Biochemist: The target is an ArsR/SmtB family transcription factor from Clostridioides difficile, possibly just one domain of it. Our binder is a nanobody, numbered sequentially along its chain.

Target: MEQVKYEEMSNIFKALSDSNRIKIVDLLYKNGETCACNLLDEFNISQPTLSHHLKVLSDTGILLQRKEANWIHYRINDEKIIEIKEFFNNISK

Starting binder: QVQLQESGGGLVQPGGSLRLSCAASGSISKDYLMGWYRQTPGNQRELVATIFSGGYKNYADSLKGRFTISRENAENTVYLQMNSLKPEDTAIYYCKYRDGDGDDPGETYWGQGTQVTVSS

Here is the predicted structure of the unmutated complex.
């Protein structure tokens, strides 16, 4: 159990160690659930690069996906964010 | 289908201000992107500012601090406040809408453009 938590948290930090991925998280937090069709224009990156970033964030549970009518929509997983906050709170105790 | 109505352009002296507005009507969804682009003759349209339906904003780096994008929550209308205008801001300003949901997700709509001229 403890080793699984450390590995999961390490993967989360790796996923957040890119400035574009941090910006994606910030945009989704401030805007809410967003269609992938609107994300590409805001980052000046290629579609494959954006898809890679979204996959990395989704694989760790930071983002949740909803496929609707051939479009993927992304949103922040609030439960995962709470988990990250609690990890840091336990360190400071 | 979405229709865009732009207004607020005109002639202004250097250092002056203008406020552009763009009202979107038709099949407006809850998840959209709106914004302003500008174009001078012989050049591609360039980003000025965008705002997402949830309030996230983005600006061209060179325009930060002089231009502010905002939105009326109840009316699907976005505004561009342009301050400290310079002759190089002279351009046709186009409103952009892109739906993230609804009938035409991913489709981009453009307004007809409004001329802004900064000259003494």
């Amino acid at each position: 159990m403890e080793q699984v938590k450390y590995e999961e948290m390490s993967n989360i930090f790796k996923a957040l160690s890119d400035s574009n991925r941090i910006k994606i998280v910030d945009l989704l937090y401030k805007n809410g659930e967003t269609c992938a069709c609107n994300l590409l224009d805001e980052f000046n990156i290629s579609q494959p690069t954006l898809s890679h970033h979204l996959k990395v964030l989704s694989d760790t549970g930071i983002l949740l996906q909803r496929k609707e009518a051939n479009w993927i929509h992304y949103r922040i997983n609030d439960e995962k964010i709470i988990e990250i906050k609690e990890f840091f709170n336990n360190i400071s105790k | 289908q979405v229709q865009l109505q732009e207004s607020g352009g005109g002639l202004v002296q250097p250092g002056g201000s203008l406020r552009l507005s763009c009202a979107a009507s038709g099949s407006i969804s809850k998840d959209y992107l709106m914004g302003w682009y500008r174009q001078t003759p012989g050049n591609q349209r360039e980003l000025v500012a965008t705002i997402f339906s949830g309030g996230y904003k983005n600006y061209a780096d060179s325009l930060k601090g002089r231009f502010t994008i905002s939105r009326e929550n109840a009316e699907n209308t976005v505004y561009l406040q342009m301050n400290s205008l310079k002759p190089e801001d002279t351009a046709i300003y186009y409103c952009k809408y892109r739906d993230g949901d609804g009938d035409d997700p991913g489709e981009t709509y453009w307004g007809q453009g409004t001329q802004v001229t900064v000259s003494s």

Where does it sit?

Structural biologist: On the target's helical residues L27, K30, N31, D41 and E42, loop residues T34, C35 and N38, and strand residues W71 and H73. All structures and binding changes here are computed, not measured. Each variant is compared with the parent sequence, the best design so far.

Biochemist: Binder S29 in CDR1 has no steady contact, while G54 in CDR2 hydrogen-bonds through its backbone to target N31. With S29A+G54E, would binding get stronger?

Structural biologist: No, it is predicted to weaken greatly, with no reliable pose. Position 54 is the likelier cause, being at the interface, but the swaps aren't separated.

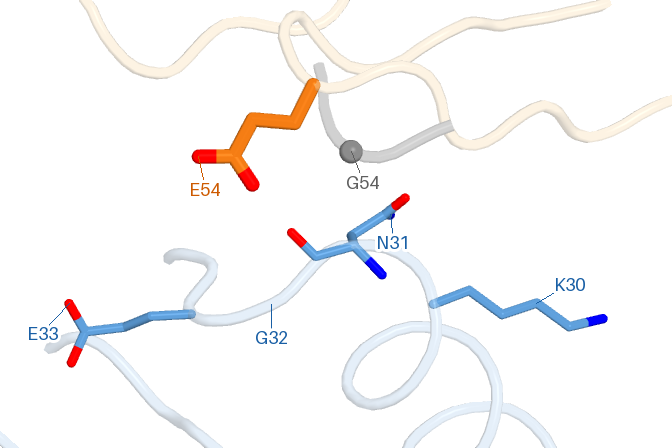
G54E near target K30, N31 and E33, with the old side chain gray, the new one orange and target residues blue. Throughout, dashed lines are the polar contacts of just the one model drawn; only those that persist from model to model count as bonds in the text.

Biochemist: Y32 in CDR1 grazes target N38, and P105 in CDR3 rests on target W71. True or false: Y32N+P105A boosts affinity.

Structural biologist: True, predicted affinity rises, and this becomes the parent sequence. Binder N32 makes no steady contact, while A105 forms a backbone hydrogen bond to target W71. Replacing proline frees a backbone NH, which may help, though either swap could be responsible.

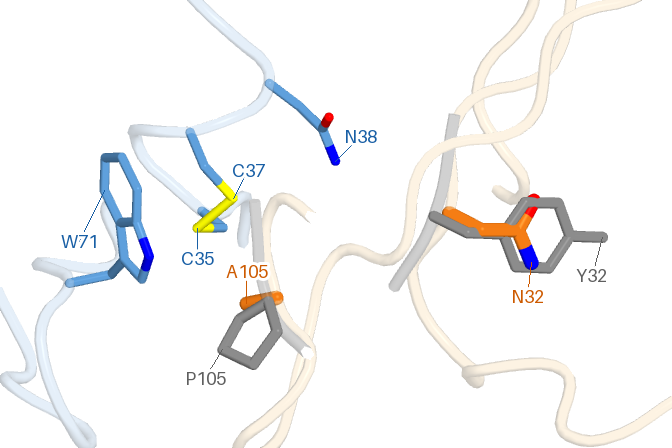
Y32N+P105A with target C35, C37, N38 and W71.

Biochemist: Binder D31 in CDR1 now hydrogen-bonds to target N31, and A105 has that backbone bond. Is D31F+A105G a worse binder than the parent sequence?

Structural biologist: Yes, it is modelled as worse. F31 lies against target E33 and H73, and G105 keeps the bond, but binder L33 and R98 stop packing on target N38. That loss, or glycine's flexibility, may outweigh the new contacts.

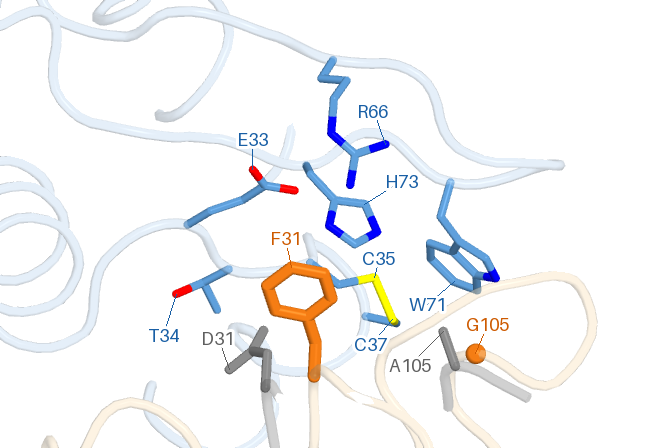
D31F+A105G with target E33, W71 and H73.

Biochemist: D99 in CDR3 only brushes target C37 and N38. In your opinion, does D99H push affinity up or down?

Structural biologist: Up, by prediction, so we keep it. H99 makes a backbone hydrogen bond to target N38. Shedding a negative charge may also suit this acidic site.

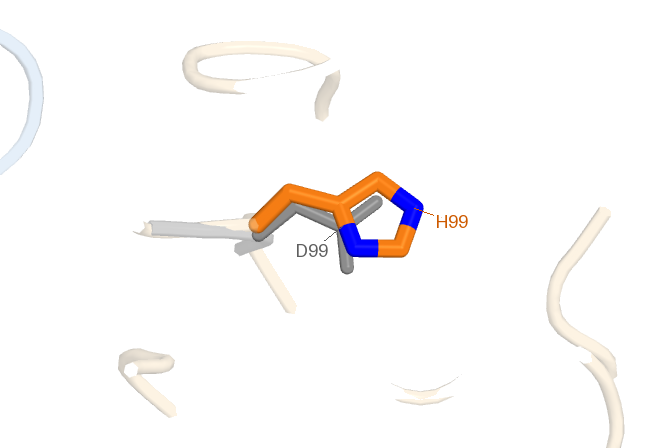
D99H, with no target residue close enough to draw.

Biochemist: Binder D31 still bonds to target N31, and T50 in CDR2 hydrogen-bonds to target E42. Up, down or flat for D31H+T50H?

Structural biologist: Down, in the model. H31 just skims target E33. H50 keeps the bond and presses on target D41 and E42, but binder L33 loses target N38, and Y56 loses target D26. The larger ring may displace its neighbours.

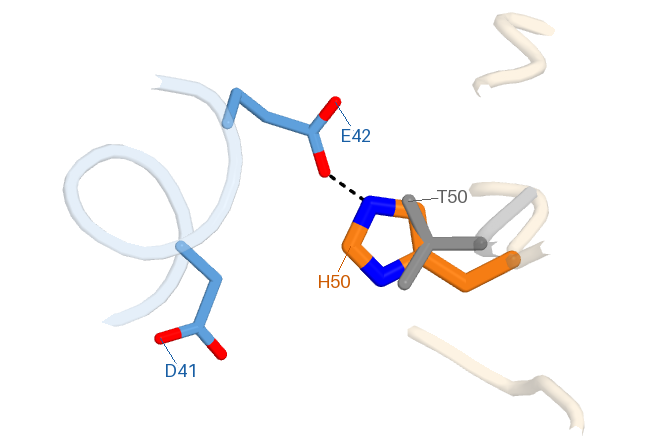
T50H beside target D41 and E42.

Biochemist: Binder G54 holds target N31 by its backbone. Would G54F strengthen binding?

Structural biologist: No, computed binding falls sharply. The nanobody adopts a different pose, with F54 against target E68, A69 and W71. The original position probably accommodates a ring poorly.

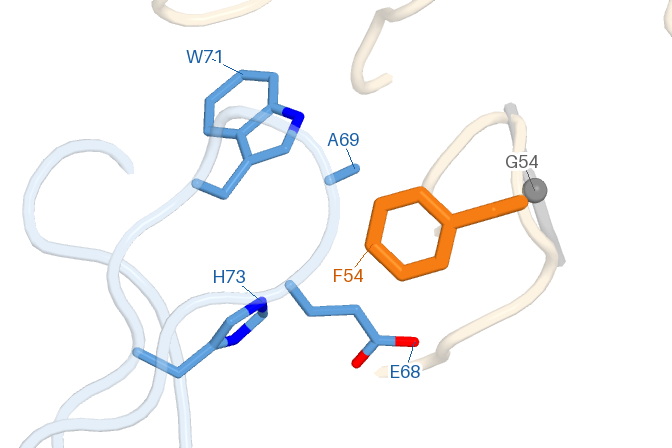
G54F with target E68, A69, W71 and H73, the old binder laid onto the new pose.

Biochemist: N58 in CDR2 hydrogen-bonds to target E42, and G100 in CDR3 lightly meets target C35, N38 and H73. True or false: N58Y+G100I raises affinity.

Structural biologist: False; predicted affinity drops steeply, and no dependable pose emerges. Both swaps add bulk near the target, so either could crowd it.

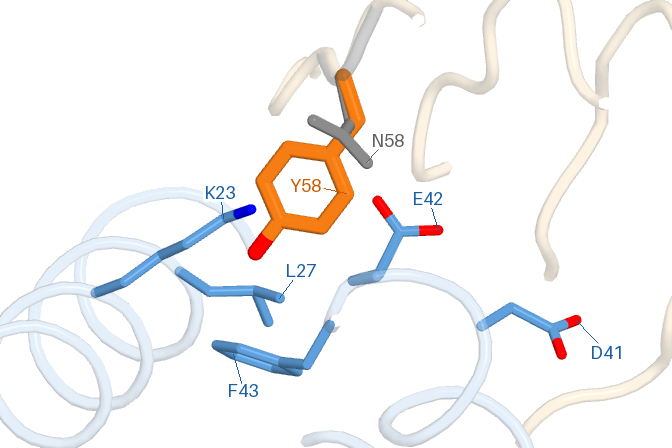
N58Y laid onto the earlier pose, near target K23, L27 and E42.

Biochemist: Next is D31H+L33V, both in CDR1, where D31 bonds to target N31 and L33 packs against target N38. Is it worse than the parent sequence?

Structural biologist: No, it is predicted to bind better, and both swaps carry forward. H31 again skims target E33, V33 keeps the N38 contact, and binder T50 now packs on target E42. The smaller valine may allow closer seating. This also points toward T50H as the earlier problem, without proving it.

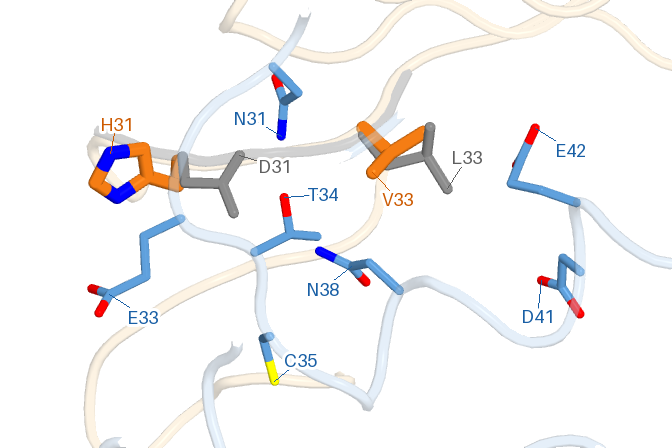
D31H+L33V with target N31, E33, N38 and E42.

Biochemist: T50 both bonds to and packs on target E42, and G102 in CDR3 has a backbone bond to target E68. Which way does T50N+G102N push affinity?

Structural biologist: Far down, the model says, with no trustworthy pose. Threonine's compact fit or glycine's backbone freedom may be needed.

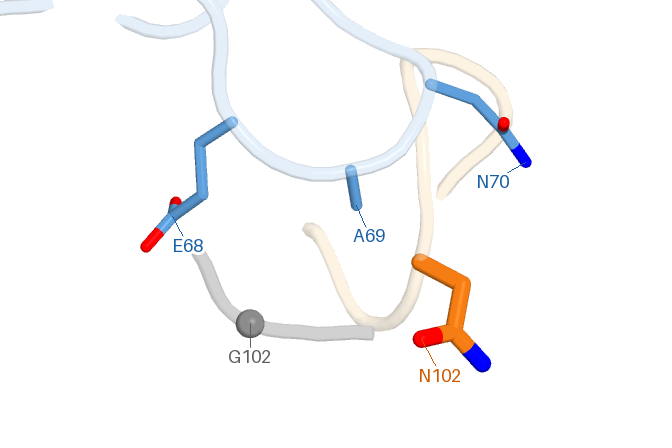
G102N laid onto the earlier pose, near target E68, A69 and N70.

Biochemist: K57 in CDR2 has no lasting target contact. Up, down or flat for K57I?

Structural biologist: Flat, as computed, so the parent sequence stays. I57 doesn't engage the target either. Binder G102 loses its bond to target E68, suggesting that bond matters little.

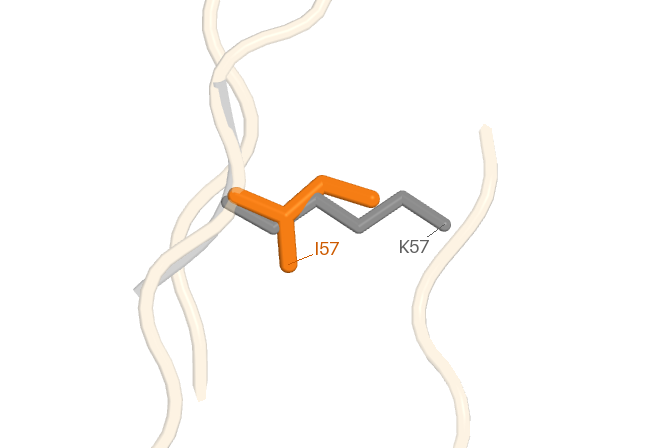
K57I, with no target residue near enough to draw.

Biochemist: In CDR3, D103 grazes target A69 and T108 has no steady partner. Would D103P+T108P strengthen binding?

Structural biologist: Yes, predicted binding strengthens, giving a new parent sequence. The contacts don't explain it: neither proline engages the target, binder R98 lets go of target C37 and N38, and G102 lets go of target E68. A stiffer loop or one less negative charge might help.

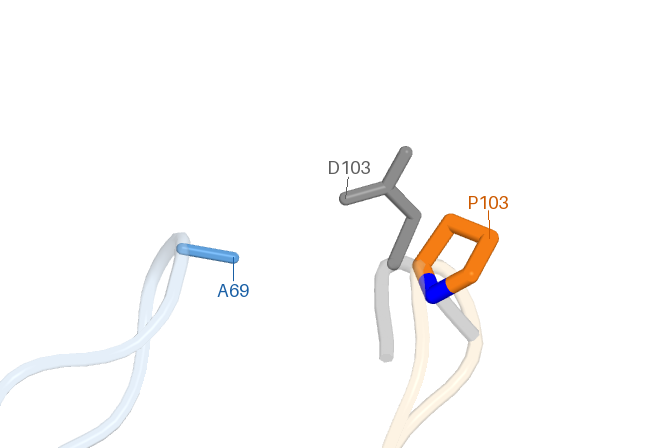
D103P near target A69.

Biochemist: V33 packs against target N38, and D101 in CDR3 brushes target E68 and H73. True or false: V33H+D101T improves affinity.

Structural biologist: False; modelled affinity falls a long way. H33 adds hydrogen bonds to target N38 and E42, and T101 packs on target E33 and H73. However, binder T50 stops packing on target E42, Y56 loses target K30, and N58 loses target K23. The new contacts may come at the expense of CDR2's fit.

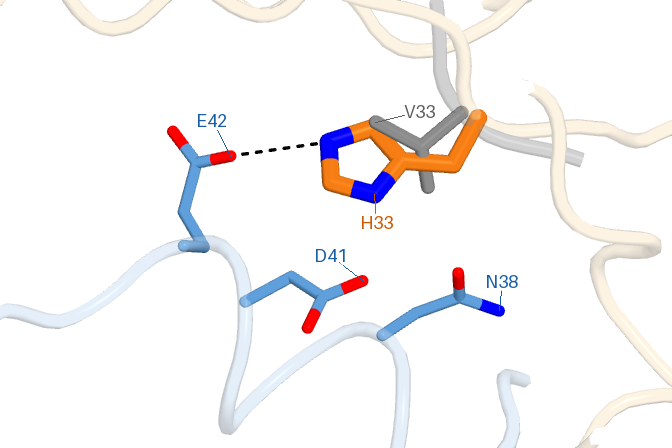
V33H with target N38, D41 and E42.

Biochemist: Back to binder G54 and its backbone bond to target N31. Is G54N worse than the parent sequence?

Structural biologist: Yes, far worse in the prediction. N54 packs on and hydrogen-bonds to target N31, but binder F52 loses target T34 and N58 loses target K23. Even a modest side chain seems to shift the loop.

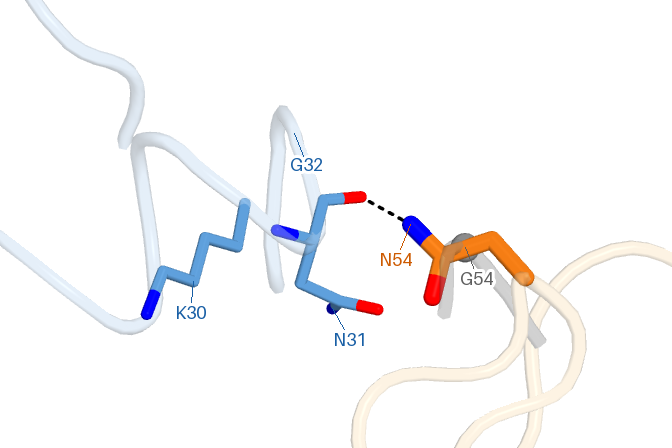
G54N beside target K30, N31 and G32.

Biochemist: D101 has only that light touch on target E68 and H73. Do you expect D101Y to move affinity up or down?

Structural biologist: Far down, by prediction, with no reliable pose. Such slight contacts don't explain it. Both variants replacing this aspartate fare badly, so it may help shape CDR3.

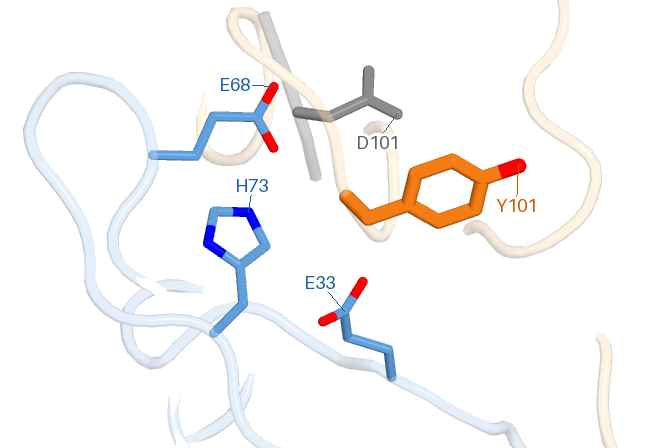
D101Y near target E33, E68 and H73.

Biochemist: In CDR2, F52 packs on target L27, N31, T34, N38 and E42, and Y56 on target D26, L27, K30 and N31. Up, down or flat for F52N+Y56V?

Structural biologist: Steeply down in the model, which finds no convincing pose. Smaller side chains presumably cannot cover the surface around target L27 as the rings do.

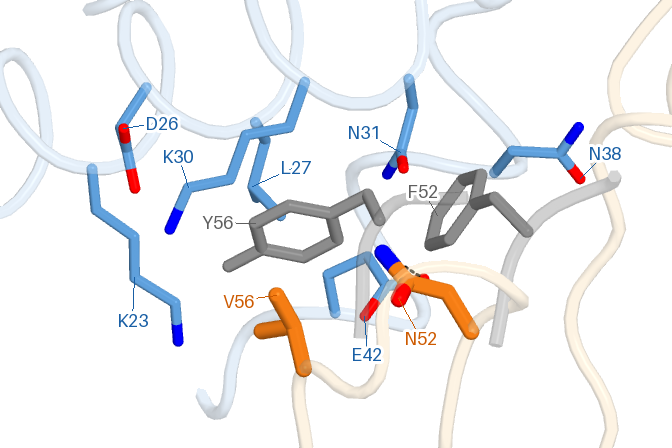
F52N+Y56V with target D26, L27, K30, N31, N38 and E42.

Biochemist: F52E+K96G changes that same phenylalanine, plus the CDR3 lysine that forms a salt bridge with target D41. Would binding strengthen?

Structural biologist: No, it is expected to weaken greatly, without a dependable pose. A glutamate beside target E42 and a lost salt bridge could each be costly.

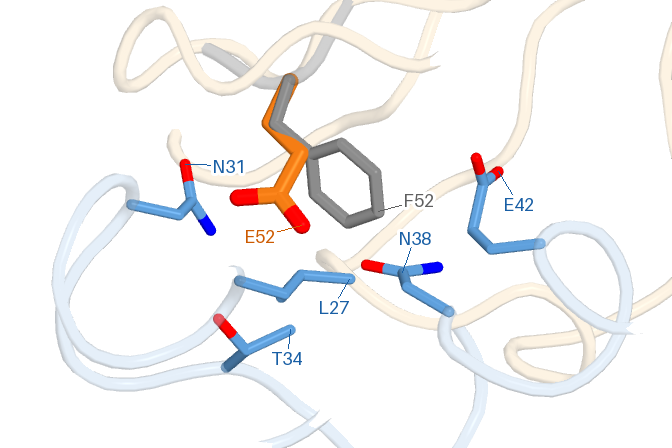
F52E laid onto the earlier pose, near target L27, N31 and E42.

Biochemist: Y56 lies along the target helix from D26 to N31, and R98 in CDR3 also pairs with target D41. True or false: Y56L+R98G boosts affinity.

Structural biologist: False; computed affinity plunges, and the pose is uncertain. A flat ring and a positive charge go together, so their shares are unknown.

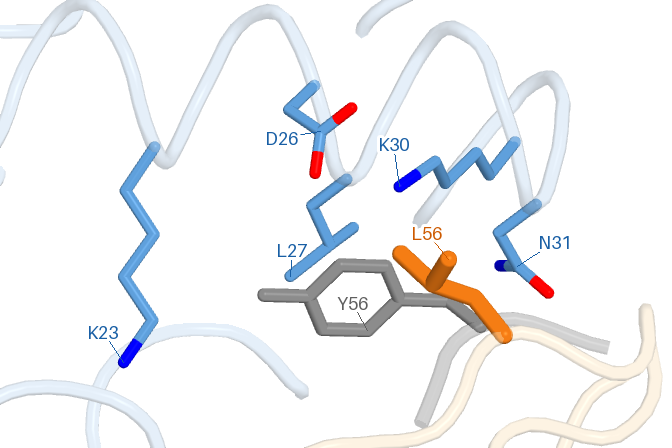
Y56L laid onto the earlier pose, near target D26, L27, K30 and N31.

Biochemist: On the current parent sequence, G54 still has its backbone bond to target N31. Is G54F worse here?

Structural biologist: Yes, it is predicted to be much worse. This time F54 keeps the bond and packs on target N31, but binder F52 loses target T34, as with G54N. Glycine's size or backbone flexibility probably lets this turn fit.

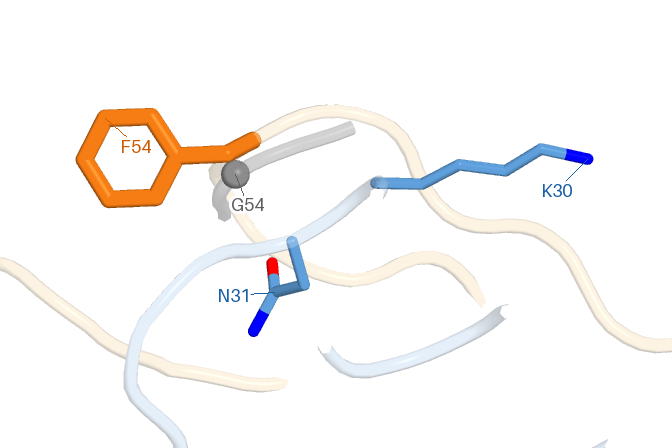
G54F beside target K30 and N31.

Biochemist: F52 reaches from target L27 and N31 across T34 and N38 to E42. What is your view of F52L, up or down?

Structural biologist: Down, as modelled. L52 keeps target L27, N31 and E42 but misses T34 and N38. Leucine is hydrophobic too, but apparently lacks the ring's breadth.

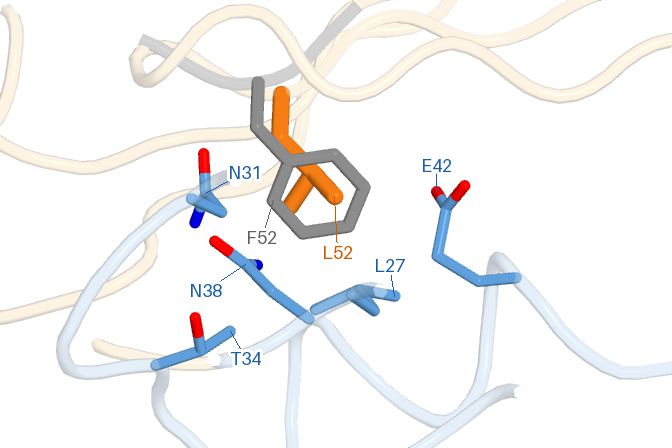
F52L with target L27, N31, T34, N38 and E42.

Biochemist: Which design comes out best overall?

Structural biologist: The one carrying D31H+Y32N+L33V+D99H+D103P+P105A+T108P. It has a confidently modelled interface and is predicted to bind far better than the start.

Final binder: QVQLQESGGGLVQPGGSLRLSCAASGSISKHNVMGWYRQTPGNQRELVATIFSGGYKNYADSLKGRFTISRENAENTVYLQMNSLKPEDTAIYYCKYRHGDGPDAGEPYWGQGTQVTVSS

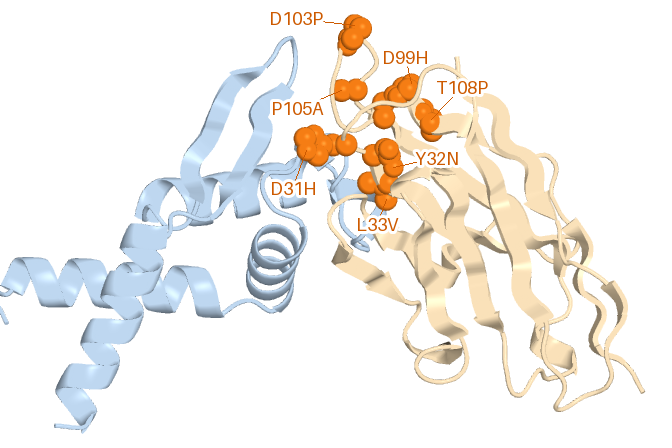
The final complex, with the target pale blue, the binder pale orange and side chains that differ from the start as orange spheres.

Biochemist: So what does this target want from a binder?

Structural biologist: The predictions favor aromatic rings at binder positions 52 and 56, covering the helix around target L27 and N31, with glycine at 54. They favor compact polar T50 and N58 at target E42, and positive K96 and R98 at target D41. Binder V33 packs against target N38, while the backbones of H99 and A105 bond to target N38 and W71. Prolines at binder 103 and 108 are favored as a pair. Much of this rests on paired swaps, so individual roles are inferred.

The predictions argue against any of the tested side chains at binder 54, shrinking F52, replacing D101 and, less certainly, adding bulk at 33, 50, 58 or 100. Extra contacts are a poor guide when they disturb the existing CDR2 fit.